Biochemist: The target is a muconolactone isomerase domain-containing protein from Streptomycetaceae.

Target sequence: MRMLMTIRLDNDKASQAVSDKRLAEFMQTNLGRLQPEAAYFSTVNGQRGGFVVFDMKEPAQMPSIAEPFFQELGAEVTFTPVMVPEDIGRGLDPGYTPPS

Starting minibinder: SEREKKVKVYKEMFKEHKEELKEDKKKLKKIKDKKKKKRLKAQFDWIKEEIEKYEDEPTDDAAVLIVMNYEALKIGLNQ

A model of the two together, with the target as the first chain:
């Protein structure tokens, strides 16, 4: 399922992670394993943050994906299912049967 | 001061990133998917510009965002 992960960082923890070179290693490990379709980082409502689009296979992945961001970066994390135009066309097809 | 030491660490890291961007540019040129290439080129250009600005206006926000976008660029180039 295509997911949008929205991240907002604790500014002090993010700055400390860069000073210790932990942020680059953290991103290589925890962003890299998601194999994201897209990832962008900017300010979000006055905080450092980002948007990551990736494929989530099952809800059980949420704790393992989010926990490093909570612990290492003090982050706020949200997961939002998202559609591309093809999903809209398929979901509105009269023949579409939702999974159970 | 603690701030001056932190800025020196970031500047050294970004010198290394600047050198790696030369190789990243070669990978970027080889991308066939036009939409992916355009996205990653915009990110590449932003990173390069922000590293140059950091020399004159070193801020913690810039350092964090440069690092995060740089790692995202590397991941996208290696997919």
């Amino acid at each position: 399922m295509r997911m949008l992960m929205t991240i907002r960082l604790d500014n002090d923890k993010a700055s400390q992670a860069v000073s210790d070179k932990r942020l680059a290693e953290f991103m290589q490990t925890n962003l890299g394993r998601l194999q994201p379709e897209a990832a962008y980082f900017s300010t979000v409502n006055g905080q450092r943050g980002g948007f990551v689009v990736f494929d989530m296979k099952e809800p059980a992945q949420m704790p393992s994906i989010a926990e490093p961001f909570f612990q290492e970066l003090g982050a706020e994390v949200t997961f939002t299912p998202v559609m591309v135009p093809e999903d809209i066309g398929r979901g509105l097809d009269p023949g579409y049967t939702p999974p159970s | 001061s603690e701030r001056e030491k932190k800025v020196k660490v970031y500047k050294e890291m970004f010198k290394e990133h600047k050198e790696e961007l030369k190789e990243d540019k070669k990978k970027l040129k080889k991308i066939k998917d036009k939409k992916k290439k355009k996205r990653l080129k915009a990110q590449f250009d932003w990173i390069k510009e922000e590293i140059e600005k950091y020399e004159d206006e070193p801020t913690d926000d810039a350092a964090v965002l440069i690092v995060m976008n740089y790692e995202a660029l590397k991941i996208g180039l290696n997919q």

All structures and binding effects discussed here are computed rather than measured.

What does Met68Trp + Gln79Ile do to the binder?

Structural biologist: The modelled interface deteriorates. Met68, on the binder's third helix, nestles among target Leu9, Leu23, Met27 and Phe41, while the terminal Gln79 hydrogen-bonds to the backbone of target Pro36. The variant cannot be placed reliably. Tryptophan may be too bulky, and isoleucine's side chain cannot hydrogen-bond, so either could be responsible.

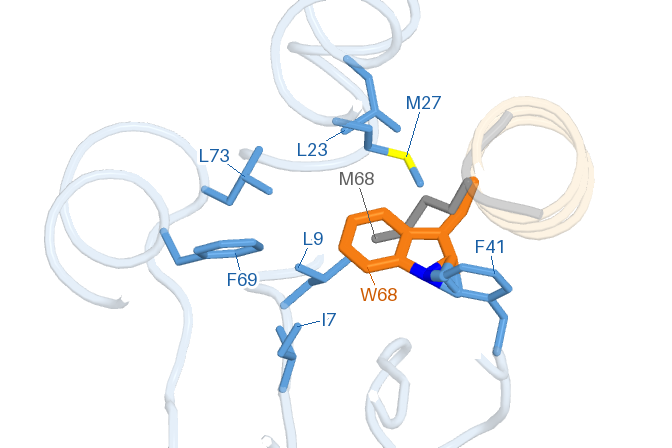
Met68Trp, old side chain gray and new orange, with target residues including Leu9, Met27 and Phe41 in blue. These views use one predicted model apiece and draw its polar contacts as dashes; the description keeps to bonds found in a majority of the models.

Biochemist: And Val67Ile?

Structural biologist: The modelled interface is essentially unchanged, so valine stays. Both side chains rest against target Val18, Leu23 and Ala24, suggesting that this patch tolerates an extra carbon without rewarding it.

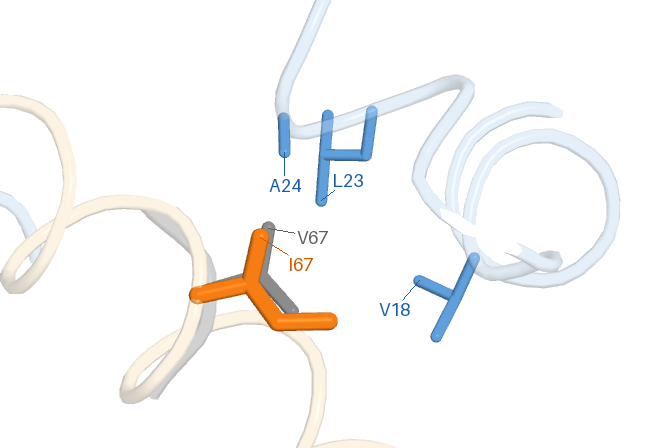
Val67Ile beside target Val18, Leu23 and Ala24.

Biochemist: What about Met13Leu + Gln43Ile?

Structural biologist: The modelled interface deteriorates, and no dependable arrangement emerges. Met13, on the first helix, only grazes target Val18 and Lys21. Gln43, on the second, hydrogen-bonds to the backbone of target Ala39. Losing that amide is a plausible cause, though this step doesn't isolate it.

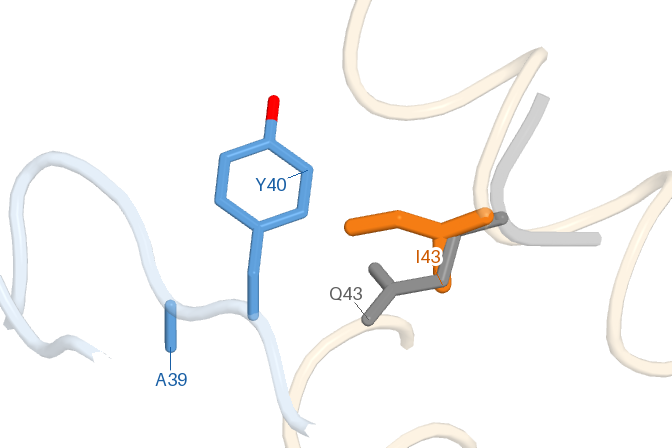
Gln43Ile beside target Ala39 and Tyr40.

Biochemist: How does Leu65Tyr + Glu71Thr fare?

Structural biologist: Again the modelled interface deteriorates, with the binder's placement uncertain. Leu65 lies against target Phe41 and Ser42; Glu71 reaches target Ala24 and Met27 and hydrogen-bonds to Gln28. Tyrosine might crowd the strand, or threonine might fall short of the target helix.

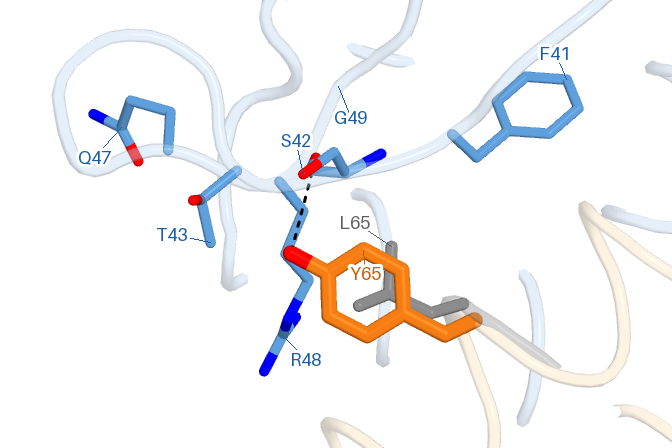
Leu65Tyr near target Phe41, Ser42 and Arg48.

Biochemist: What happens with Arg3Gln?

Structural biologist: The modelled interface improves, making this the current lead. Neither residue, early in the first helix, keeps contact with the target. Elsewhere, binder Lys6, Met13 and Val64 gain contacts with target Ser19, Val18 and Ser15, respectively, so the benefit seems indirect.

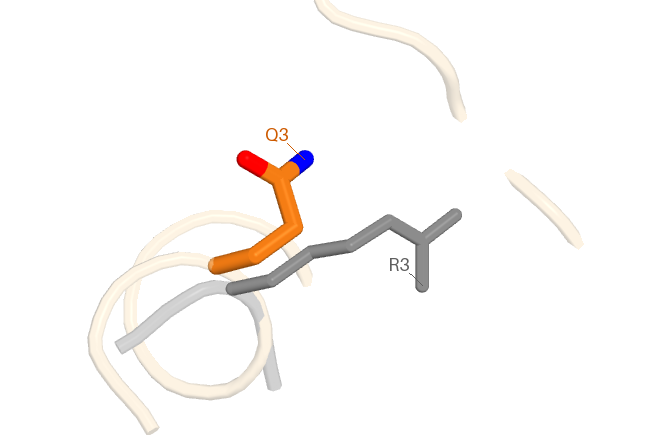
Arg3Gln, with no target residue close enough to draw.

Biochemist: On that background, Leu65Ala + Gln79Asn?

Structural biologist: The modelled interface deteriorates sharply. Asn79 preserves the hydrogen bond to target Pro36, but Ala65 gives up target Phe41 and Ser42 and meets Thr43 instead. Lost hydrophobic coverage of the strand looks the likelier cause, although the replacements come together.

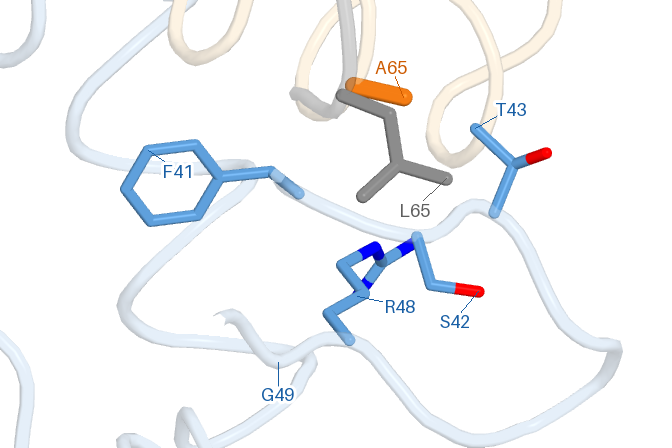
Leu65Ala near target Phe41, Ser42 and Thr43.

Biochemist: And Ala63Gly + Gln79Glu?

Structural biologist: With this pair, the modelled interface deteriorates. Position 63 skims target Val18 either way, though glycine may loosen the third helix. Glu79 merely brushes target Gln35 and Pro36, presumably because a carboxylate cannot donate glutamine's hydrogen bond to the backbone. Binder Ile75 also loses target Gln28, while binder Val9 gains target Val18.

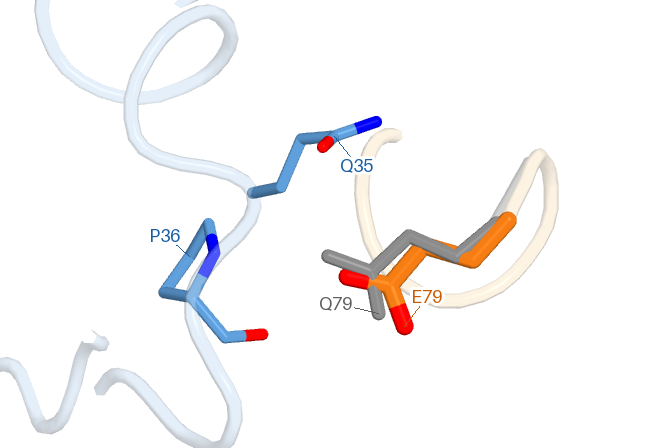
Gln79Glu beside target Gln35 and Pro36.

Biochemist: What comes of Met13Trp + Ala72Leu?

Structural biologist: A large deterioration of the modelled interface. In the current lead, Met13 leans on target Val18, and Ala72, on the third helix, sits against target Ala39. Both replacements add bulk, which might disturb the fit, but there is no trustworthy model of the new contacts.

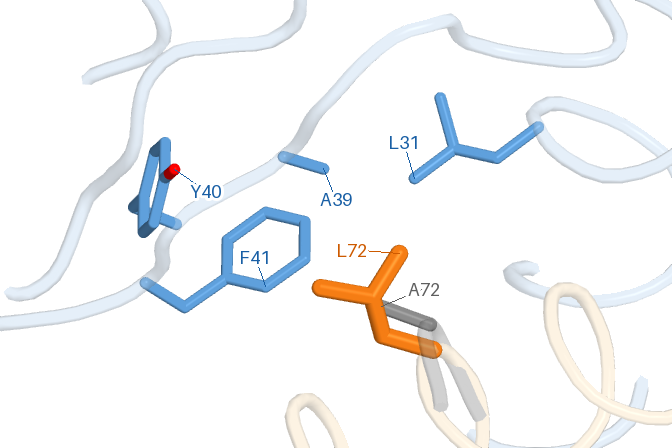
Ala72Leu among target Leu31, Ala39, Tyr40 and Phe41.

Biochemist: How about Met68Trp + Gln79Met?

Structural biologist: The modelled interface deteriorates severely, leaving the binding geometry unresolved. As in the first step, a rigid ring replaces the flexible methionine that fits between target Leu9, Leu23, Met27 and Phe41, and the amide bonding to target Pro36 disappears. Neither step separates the two effects.

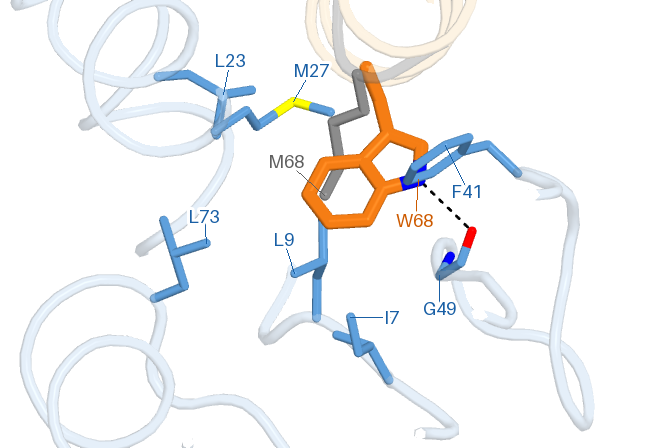
Met68Trp among target Leu9, Leu23, Met27 and Phe41.

Biochemist: What does Arg39Trp + Ala72Phe give?

Structural biologist: Here the modelled interface deteriorates greatly. Arg39, on the second helix, hydrogen-bonds to the backbone of target Glu37 and contacts Ala38 and Tyr40; tryptophan keeps none of this. Phe72 reaches beyond target Ala39 to Leu31, Pro36, Ala38 and Phe41, yet binder Gln43 and Asn69 lose their hydrogen bonds to the target backbone. Perhaps the ring props the surfaces apart, though losing arginine could also explain it.

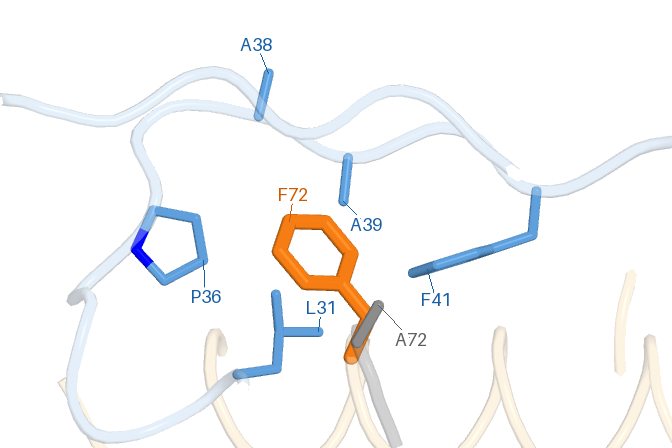
Ala72Phe among target Leu31, Pro36, Ala38, Ala39 and Phe41.

Biochemist: And Arg39Phe + Asn69Ala?

Structural biologist: The modelled interface deteriorates markedly, with no convincing placement. Arg39 and the third helix's Asn69 hydrogen-bond to the target backbone at Glu37 and Phe41, respectively. Neither new side chain can do that, which probably leaves the strand's polar groups without partners.

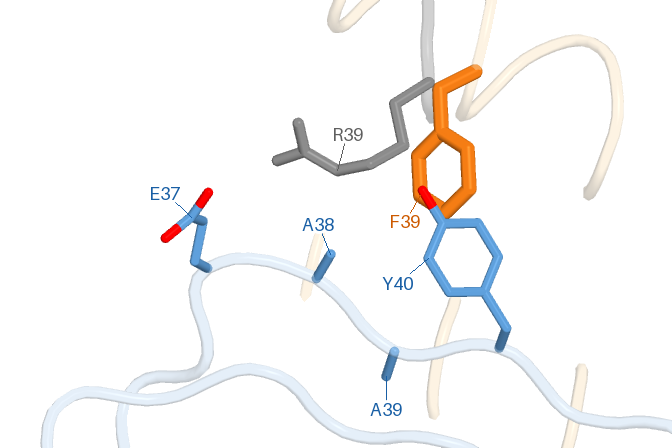
Arg39Phe beside target Glu37, Ala38, Ala39 and Tyr40.

Biochemist: What about His17Tyr + Ile47Val?

Structural biologist: This step improves the modelled interface, and both replacements join the current lead. His17, on the first helix, has no stable target contact, while tyrosine just reaches target Ala24. Position 47, on the second, stays out of the interface. These contacts hardly explain the gain.

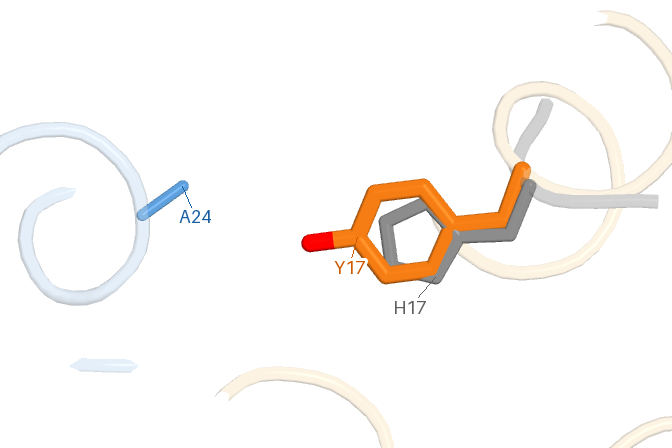
His17Tyr near target Ala24.

Biochemist: How does Val67Ala + Ile75Arg turn out?

Structural biologist: The modelled interface deteriorates steeply, and the variant's position is unclear. Val67 covers target Val18, Leu23 and Ala24; Ile75, further along the third helix, fits against target Gln28, Leu31, Gly32 and Pro36. Alanine probably underfills one patch, while arginine brings a long, charged chain to another that is largely nonpolar.

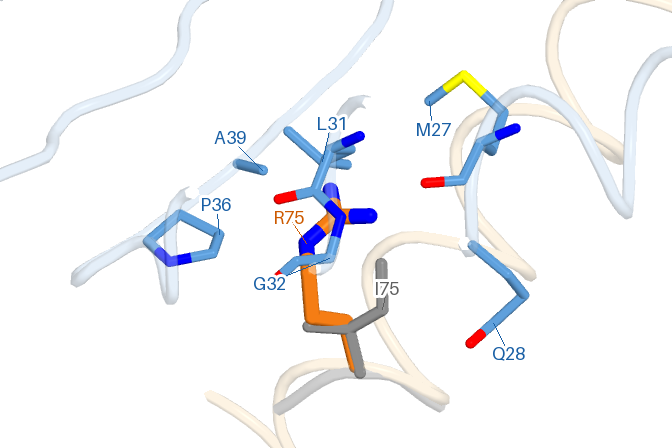
Ile75Arg, overlaid on the earlier design's pose, near target Gln28, Leu31, Gly32 and Pro36.

Biochemist: And Lys35Ala + Tyr70His?

Structural biologist: The modelled interface improves, and both are carried forward. These positions, on the second and third helices, make no lasting target contact before or after, so the contacts leave the reason open.

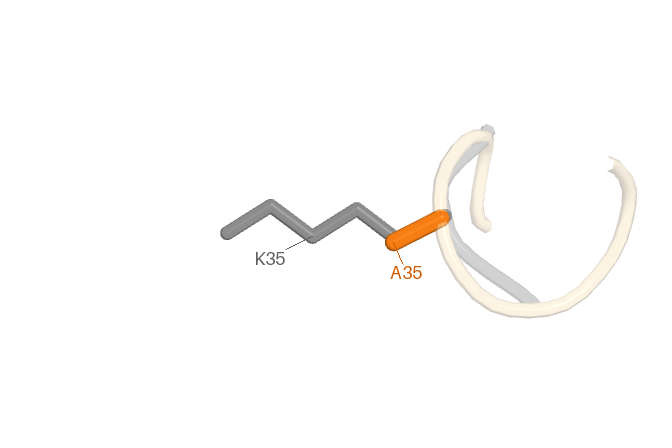
Lys35Ala, with no target residue near enough to show.

Biochemist: What does Lys15Ala + Glu57Asp do?

Structural biologist: The modelled interface holds about level, and the current lead stands. Position 15, on the first helix, and position 57, in a loop, don't engage the target in either version.

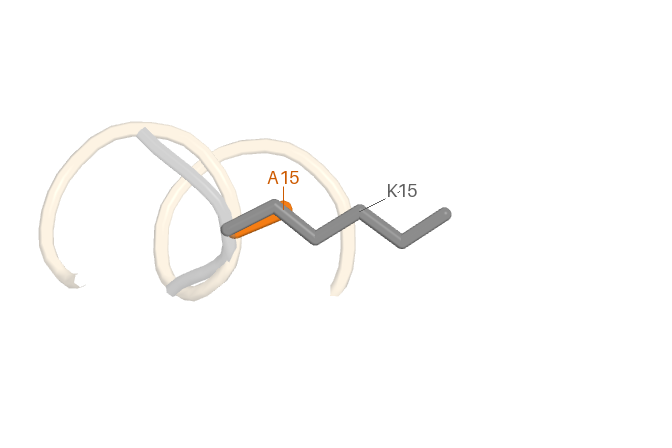
Lys15Ala, with no target residue within drawing range.

Biochemist: And Val9Asn + Ile75Thr?

Structural biologist: The modelled interface deteriorates. Val9, on the first helix, contacts target Ser19 and Lys21; asparagine keeps only Lys21. Thr75 retains target Pro36 but loses Gln28, Leu31 and Gly32. Other contacts shift too, with binder Val67 losing target Val18. Both replacements make a hydrophobic side chain polar, plausibly loosening the packing.

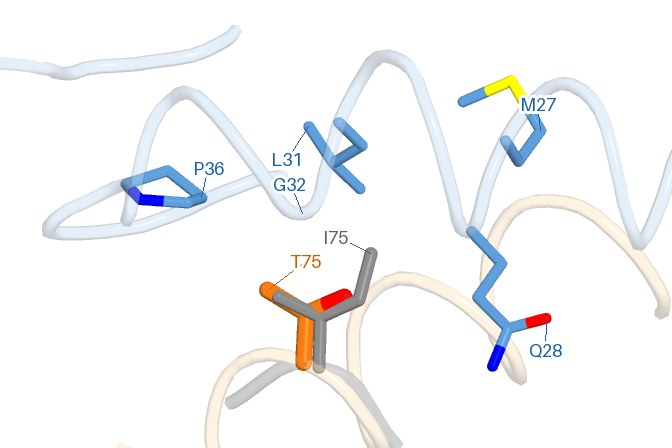
Ile75Thr near target Gln28, Leu31, Gly32 and Pro36.

Biochemist: Which design comes out best overall?

Structural biologist: The one carrying Arg3Gln + His17Tyr + Lys35Ala + Ile47Val + Tyr70His. Its modelled interface improves greatly on the start and is predicted with confidence.

Its sequence: SEQEKKVKVYKEMFKEYKEELKEDKKKLKKIKDKAKKKRLKAQFDWVKEEIEKYEDEPTDDAAVLIVMNHEALKIGLNQ

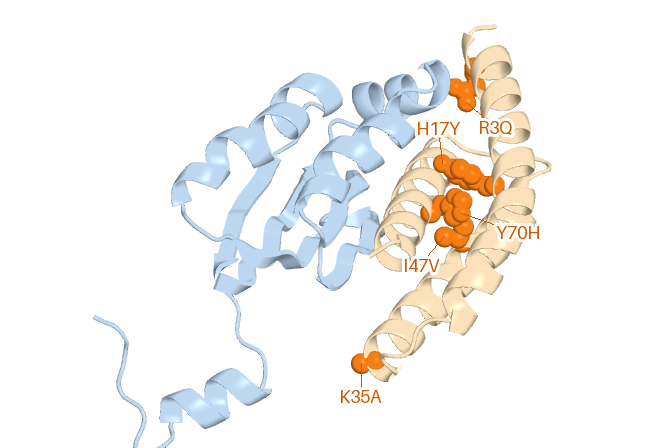
The whole final complex, target pale blue and binder pale orange, with side chains that differ from the start as orange spheres.

Biochemist: So what does this target want from a binder?

Structural biologist: The predictions favor a third helix with a closely fitted hydrophobic face: Val64 and Val67 against target Val18, flexible Met68 between target Leu9, Leu23, Met27 and Phe41, Leu65 and small Ala72 against target Phe41, and Ile75 beside target Leu31 and Pro36. The first helix adds Tyr10 and Met13 around target Val18.

They also favor hydrogen-bond donors facing the target backbone: binder Arg39, Gln43, Asn69 and Gln79 pair with target Glu37, Ala39, Phe41 and Pro36, respectively. Binder Asp61 adds a salt bridge to target Arg48, and binder Glu71 a hydrogen bond to target Gln28.

The predicted gains all come from replacements outside this core. Within it, the evidence comes mostly from paired replacements, but it argues against removing those donors, putting aromatic bulk at binder positions 65, 68 or 72, shrinking Leu65 or Val67, and making Ile75 polar or charged.